# Minibinder variants against a Cohnella YgiT-type zinc finger protein

Target, the YgiT-type zinc finger protein from Cohnella: MFKRCICGEAMALGLRQVLYSKTVGISGVPVYACGQCSRSEVYPGVKSDLSRLLSELGPKPLPREIRFDELHEWARMLSQASSASLPLSGARIVQLTEERTNELLDLLLIASSLDDTAWKRELEGRLSQLNGQYIT

Starting binder: QSPLSALLARYEAQGLPGLASPEFRRAFMELMREMRRRDDDDEEVDARLASLPVTFADDGGPPSF

Computed backbone of the complex, before any changes:
């Protein structure tokens, strides 16, 4: 997995827990981390969806735990790939993303044939979470 | 109407075979790459996230966006 830190070292992509407003734990957030300078950056591909989640929680949320990798398609895929002991490369991440996208598009055909508008809207949301961003 | 909904409507107008076509699959993938490219450059999302009280649970440090 590859991205360069401003210090010149490779950054590793992993999953971390963040704390929002001291009350809400959000686990499974994709984060680039530099092992040399300790710089960490939230994976750009999830920033919009994370921002939306925090907005929905509001400024003074009650204590709770949220597994981001259970509600976000790309984060879920990364979590499963990391735990499956498969060699994890940029090419493998791209392959998995395309496979999941095609699975969701197949389900979209079924939802369309059934005129299931709520299911179609759900599938569109899931597909948007996979929107073309790969490790590079 | 979102760009994804507009693309779906265009190919649904061709019937269900339209959504199964390789042309649709390619157009969909290209749209997703363009939407991600746009989202990656969204300075307002970055600013919004940076203004929120978010820290890493294990060390308390602020994440970058």
């Amino acid at each position: 997995m590859f991205k360069r830190c401003i210090c010149g070292e490779a950054m590793a992509l992993g999953l971390r827990q963040v704390l929002y407003s001291k009350t809400v734990g959000i686990s499974g957030v994709p984060v680039y981390a530099c092992g040399q300078c300790s710089r960490s950056e939230v994976y750009p591909g999830v920033k919009s969806d994370l921002s939306r989640l925090l907005s929905e929680l509001g400024p003074k949320p009650l204590p709770r735990e949220i597994r981001f990798d259970e509600l976000h398609e790309w984060a879920r895929m990364l979590s499963q790939a990391s735990s499956a002991s498969l060699p994890l490369s940029g090419a493998r991440i791209v392959q998995l993303t395309e496979e999941r996208t095609n699975e969701l598009l197949d389900l979209l055909l079924i939802a369309s044939s059934l005129d299931d508008t709520a299911w179609k809207r759900e599938l569109e949301g899931r597909l948007s979470q996979l929107n073309g961003q790969y490790i590079t | 109407q979102s760009p994804l909904s507009a693309l779906l409507a265009r190919y649904e107008a061709q019937g269900l075979p339209g959504l199964a076509s390789p042309e649709f699959r390619r157009a969909f993938m290209e749209l997703m790459r363009e939407m991600r490219r746009r989202d990656d450059d969204d300075e307002e999302v970055d600013a919004r996230l940076a203004s929120l009280p978010v820290t890493f649970a294990d060390d308390g440090g602020p994440p970058s966006f």

All structures and binding effects described here were computed, and none was measured.

## The binder's second helix

Asp39Gln ranked about level with the starting design. In binder helix 2, Asp39 had only grazed the target's Ser48 and Asn131. The longer, neutral glutamine also reached target Pro44, Gly45 and Gln133, but just as lightly. The starting binder remained the working design.

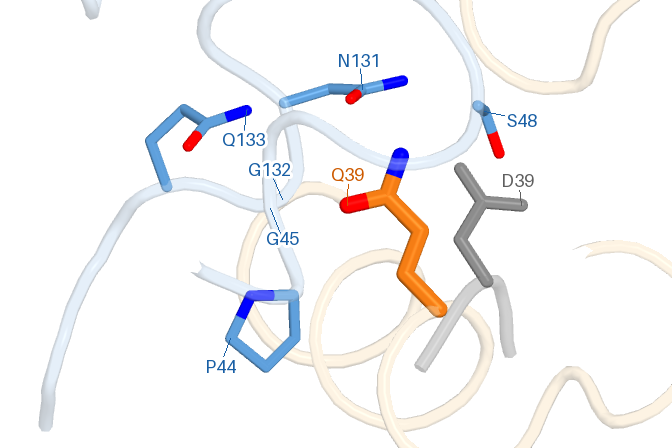
Asp39Gln near target Pro44, Gly45, Ser48 and Asn131, with the old side chain in gray, the new one in orange and target residues in blue. Only one of the repeated predictions is pictured each time, with dashes for its possible hydrogen bonds; a bond that most other predictions lack is treated as absent in the text.

Met29Lys made no clear difference to predicted binding. This helix 2 position exchanged packing against target Thr101 for a salt bridge with target Glu98, while binder Glu12 lost a hydrogen bond to target Ser112. The gains and losses may have cancelled, and the edit was set aside.

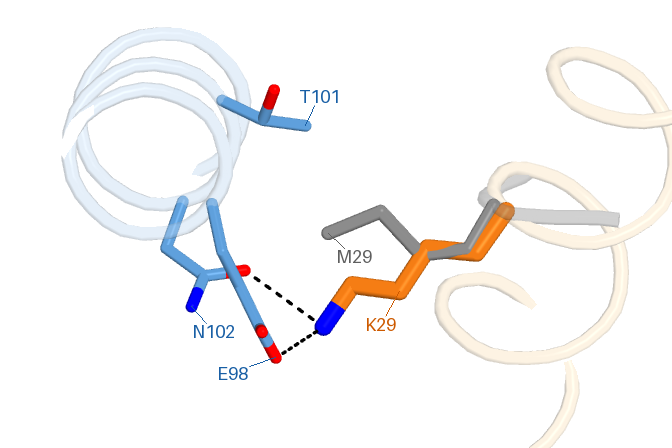
Met29Lys beside target Glu98, Thr101 and Asn102.

Met29Lys + Arg33His + Asp39Gln ranked higher and became the working design. Arg33, also in helix 2, had made only glancing contacts, whereas His33 hydrogen-bonded to the backbone of target Gly132 and Ile135. Lys29 now lay against target Ile135, and Gln39 stayed peripheral. The compact histidine may have suited the target's terminal loop, but it was never tested alone, so the gain belonged to the combination.

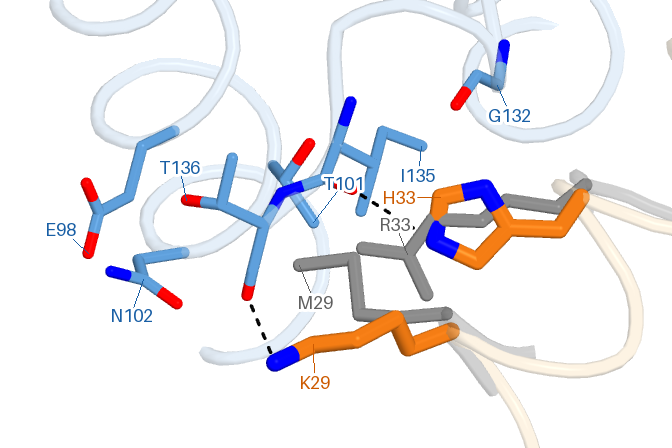
Met29Lys and Arg33His with target Glu98, Thr101, Asn102, Gly132 and Ile135.

Lys29Glu + Met32Tyr + Gln39Arg was inferior by the score and was dropped. Glu29 found no stable partner, perhaps because an acid was unwelcome near target Glu98. Met32 had rested on target Ser128, Leu130 and Ile135, while the bulkier tyrosine lay on Asn131, Gly132 and Gln133 instead. Arg39 gained a hydrogen bond to the backbone of target Gly45. The cost could not be assigned to any one edit.

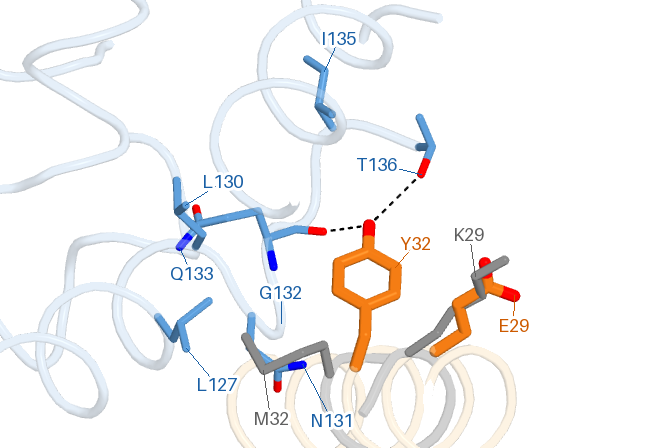
Met32Tyr and Lys29Glu with target Leu127, Leu130, Asn131, Gly132, Gln133 and Ile135.

Phe24Leu was predicted to weaken binding and was not kept. The helix 2 phenylalanine had packed against target Leu105. Leucine met target Leu109 instead, a residue with which binder Ala20 lost contact. The larger ring probably filled this leucine-rich surface more fully.

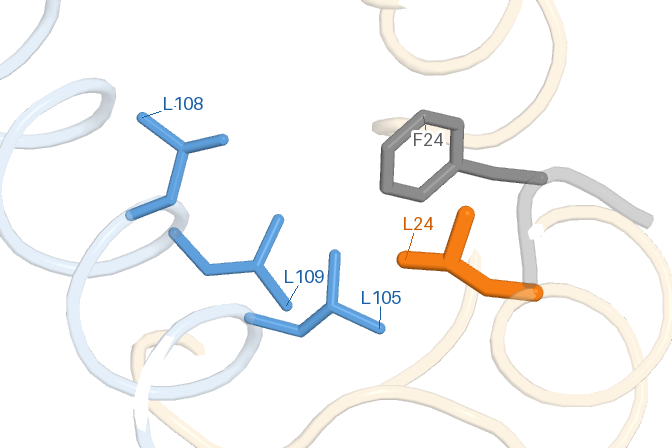
Phe24Leu among target Leu105, Leu108 and Leu109.

Phe28Met, one helical turn along, left the ranking essentially unchanged. The ring had covered target Thr101, Leu105 and Leu127. Methionine retained only Leu105, and binder Phe24 moved from that residue to target Leu108. A flexible hydrophobic chain was apparently adequate here, but the working design kept Phe28.

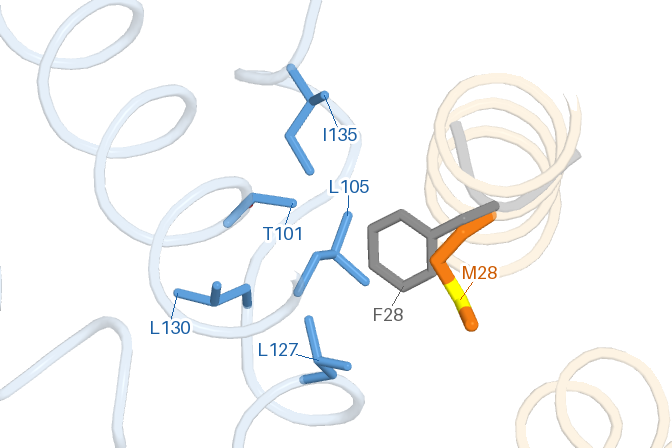
Phe28Met facing target Thr101, Leu105 and Leu127.

## The first helix and the end of the second

Glu12Ser ranked lower and was discarded. From binder helix 1, Glu12 had formed a salt bridge with target Lys120 and a hydrogen bond with target Ser112. Serine, short and uncharged, held neither, which likely explained the decline. The hydrogen bond from binder Ser5 to target Glu124 also disappeared.

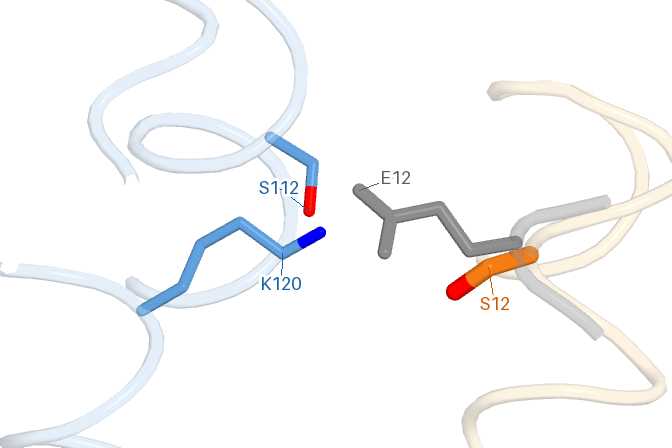
Glu12Ser opposite target Ser112 and Lys120.

With Glu12Lys + Asp40Ser + Ser64Thr, the binder ranked far lower, and none of the edits was retained. Lys12 replaced the salt bridge with a positive charge close to target Lys120. At the end of helix 2, Ser40 lost the aspartate's faint contact with target Pro44. In the binder's tail, Thr64 preserved the backbone hydrogen bonds to target Ser40 and Val42 and added a bond to the Ser40 backbone. Charge repulsion was a plausible cause, though this variant did not isolate it.

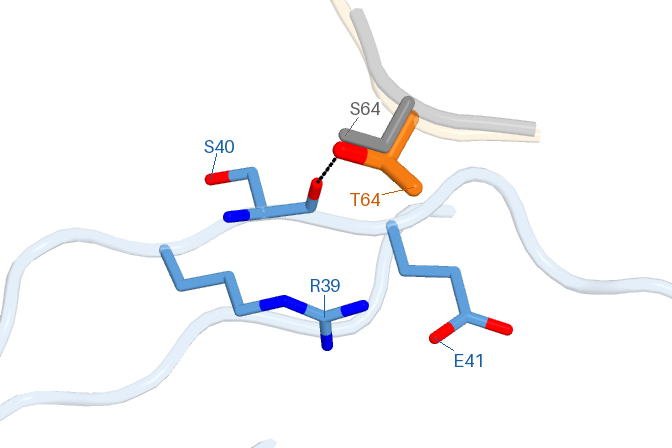
Ser64Thr alongside target Arg39, Ser40 and Glu41.

Arg25Asn + Gln39Tyr + Asp42Tyr was predicted to weaken binding greatly and was rejected. Arg25 in helix 2 had used its long chain to pack on target Leu105 and its charged tip to pair with Asp106 and hydrogen-bond to Asn102. Asparagine did none of this. Tyr39 had no lasting contact, while Tyr42, in the following loop, traded the aspartate's slight touch on target Ser48 for packing on Tyr134. Losing the arginine may have mattered most, but the effects could not be separated.

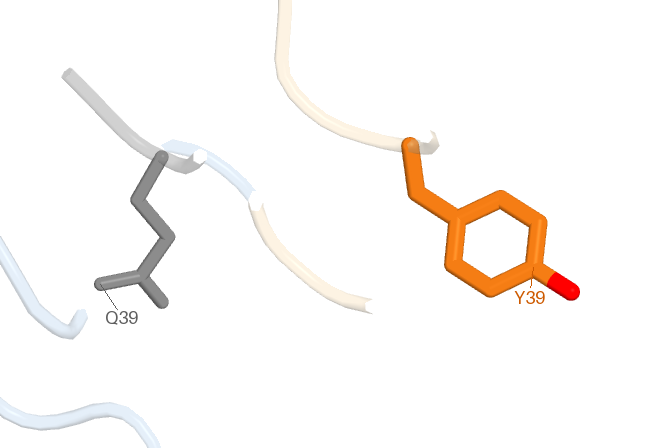
Gln39Tyr, with the old binder laid onto the new pose and no target residue close enough to draw.

Glu12Gln proved inferior by the score, so Glu12 stayed. Glutamine had nearly the same shape as glutamate, yet it only brushed target Lys120 and made no bond to Ser112. Binder Leu4, Ser5 and Leu8 also lost contacts. This suggested that length alone was insufficient and that the negative charge helped seat helix 1.

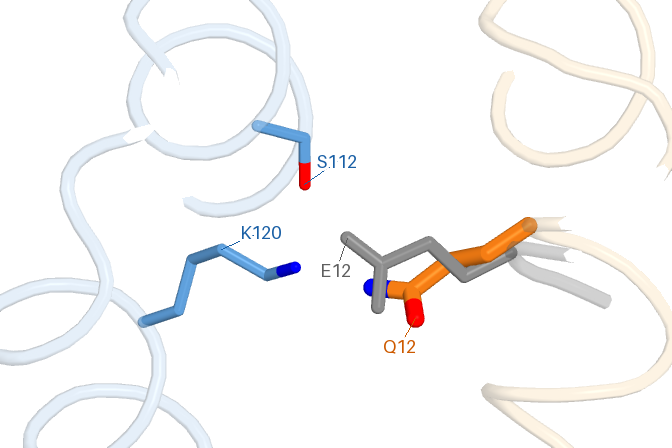
Glu12Gln near target Ser112 and Lys120.

Leu4Tyr was predicted to strengthen binding and entered the working design. Near the start of helix 1, leucine had touched target Glu124, Leu127 and Ser128, whereas tyrosine packed only on Ser128. The local contacts did not explain the gain. Helix 2 contacts changed too: binder Lys29 paired with target Glu98, Arg25 bonded to the backbone of target Asn102, and Met32 replaced Phe28 against target Thr101.

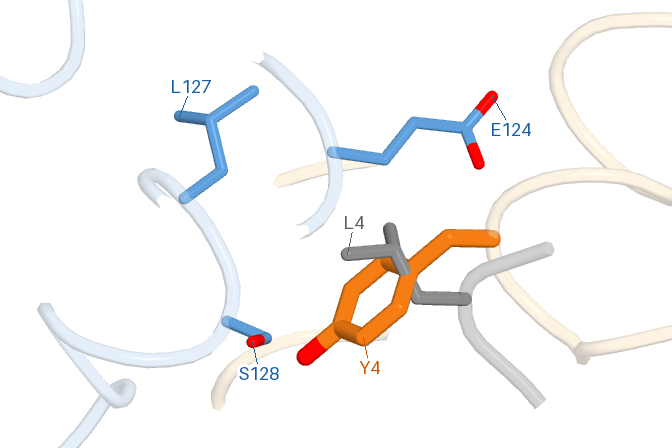
Leu4Tyr beside target Glu124, Leu127 and Ser128.

## Around the third helix and the tail

Leu52Pro ranked much lower and was abandoned. In the loop after binder helix 3, leucine had packed against target Leu54. Proline sat on target Lys47 and Leu50 instead, and the whole pose shifted, costing the hydrogen bonds of binder Ser5 and Glu12. A second rigid residue next to binder Pro53 may have redirected the chain on its way to the target's strands.

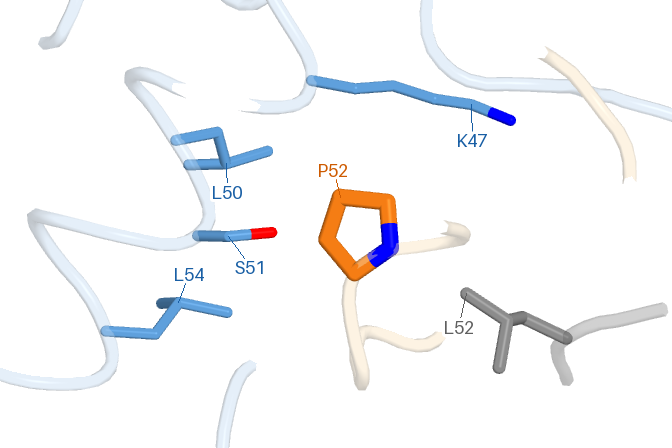
Leu52Pro with target Lys47, Leu50, Ser51 and Leu54, the old binder laid onto the new pose.

For Gln39Met, the score was much the same, and glutamine stayed. In the working design, Gln39 had by now formed hydrogen bonds to target Asn131 and the Gly45 backbone. Methionine gave up both and merely skimmed target Ser48. Together with the similar ranking of aspartate earlier, this implied that those bonds contributed little.

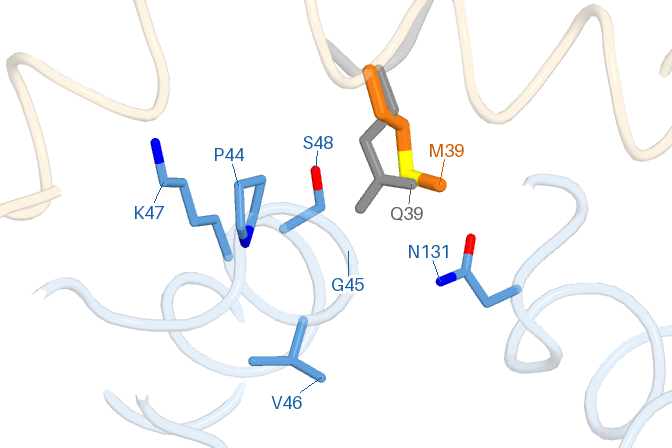
Gln39Met near target Gly45, Ser48 and Asn131.

Phe65Val, at the binder's last residue, ranked lower and was not adopted. Phenylalanine had packed on target Val42, but the smaller valine scarcely reached Val42 or Lys47. Binder Ser64 also lost its backbone hydrogen bond to Val42, so the ring probably helped pin the tail against the target's strand.

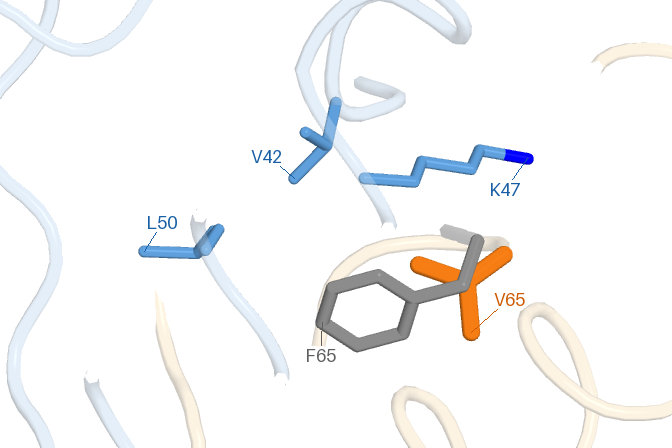
Phe65Val beside target Val42, Lys47 and Leu50.

## The first and third helices

Tyr4Ile + Ser5Ile + Leu16Tyr was inferior by the score, leaving the working design as it was. Ile4 kept the contact with target Ser128 and added Glu124. Ile5 also packed on Glu124 but, having no hydroxyl, could not keep the serine's hydrogen bond. In the loop after helix 1, Leu16 had lain on target Ser112 and Ser113, while tyrosine lay on Leu109 and Ser113. Binder Lys29 lost its bonds to target Glu98 and Asn102. Which edit was responsible remained unresolved.

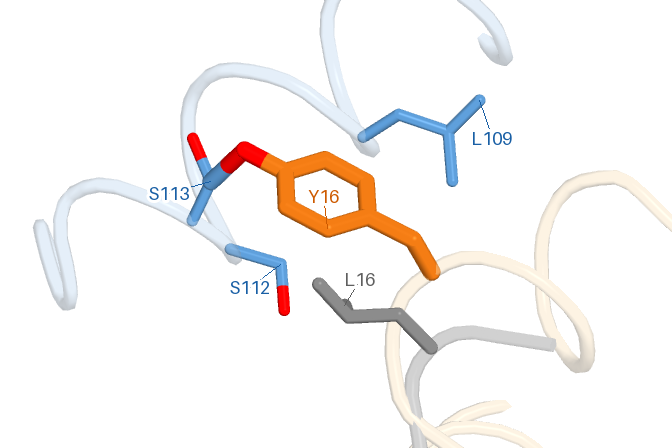
Leu16Tyr with target Leu109, Ser112 and Ser113.

Leu8Val ranked higher and was carried forward. The helix 1 leucine had packed on target Leu108, whereas the shorter valine rested against Glu124. Binder Phe24 took up Leu108, and binder Leu19 and Ala20 gained contacts with target Ser112 and Leu109, respectively. Trimming this side chain may have let its neighbours settle onto the target's helix.

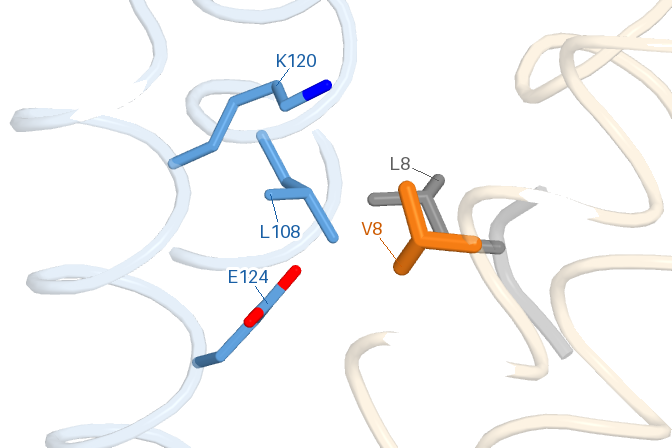
Leu8Val among target Leu108, Lys120 and Glu124.

Leu49Ser sharply weakened predicted binding, and leucine was retained. From helix 3, Leu49 had nestled against target Lys47, Leu50 and Ser51. Serine made no persistent contact, binder Arg48 lost its hydrogen bond to target Ser51, and binder Leu52 slipped off target Leu54. The leucine appeared to be a hydrophobic anchor for this stretch.

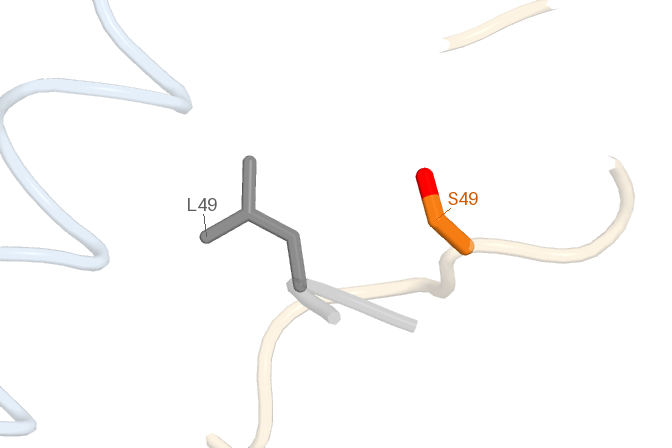
Leu49Ser, with the old binder laid onto the new pose and no target residue near enough to draw.

Glu12Pro ranked lower and was left out. Like serine, proline lost both the salt bridge to target Lys120 and the hydrogen bond to Ser112. It could also have strained helix 1, but the missing carboxylate was common to every replacement at this position.

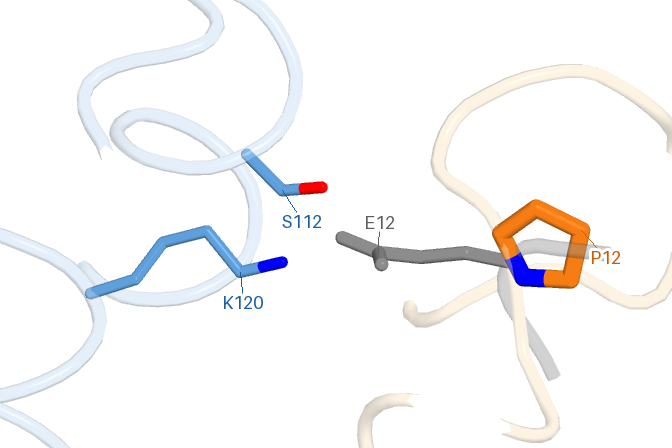
Glu12Pro opposite target Ser112 and Lys120.

## The overall interface

The best design was the Leu8Val variant, carrying Leu4Tyr + Leu8Val + Met29Lys + Arg33His + Asp39Gln. It ranked far higher than the start, and its interface was predicted with confidence.

Final binder: QSPYSALVARYEAQGLPGLASPEFRRAFKELMHEMRRRQDDDEEVDARLASLPVTFADDGGPPSF

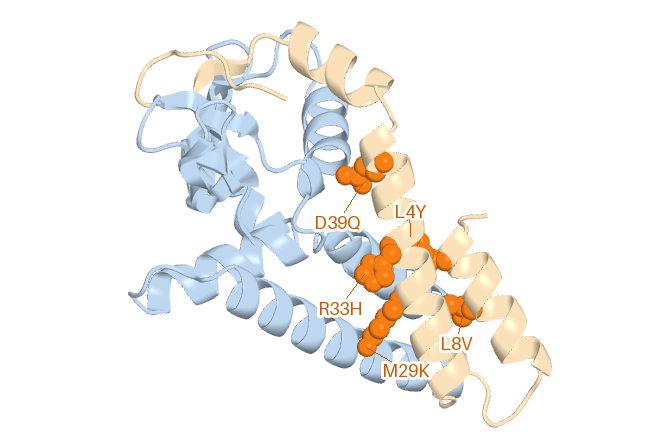
The final complex, with the target in pale blue, the binder in pale orange and side chains that differ from the start as orange spheres.

On the target's helical face, the predictions favored an acid at binder position 12, opposite target Lys120 and Ser112. They preferred phenylalanine to leucine at 24, over the target's leucine patch, and accepted phenylalanine or methionine at 28. Helix 1 did better with tyrosine at 4 and the smaller valine at 8. Binder Arg25, paired with target Asp106, and the Lys29 and His33 combination were supported only by variants with several edits. Position 39 tolerated aspartate, glutamine and methionine.

On the target's other surface, the predictions favored sizeable hydrophobic side chains: binder Leu49 against target Lys47, Leu50 and Ser51, Leu52 against Leu54, and Phe65 against Val42. Binder residues 53 to 57 ran along the target's strand through backbone hydrogen bonds, and binder Asp58 and Asp59 paired with target Arg16, though no edit tested that segment. The changes to avoid, by these predictions, were removing the negative charge at 12, placing proline at 52, and shrinking the hydrophobic anchors at 24, 49 or 65.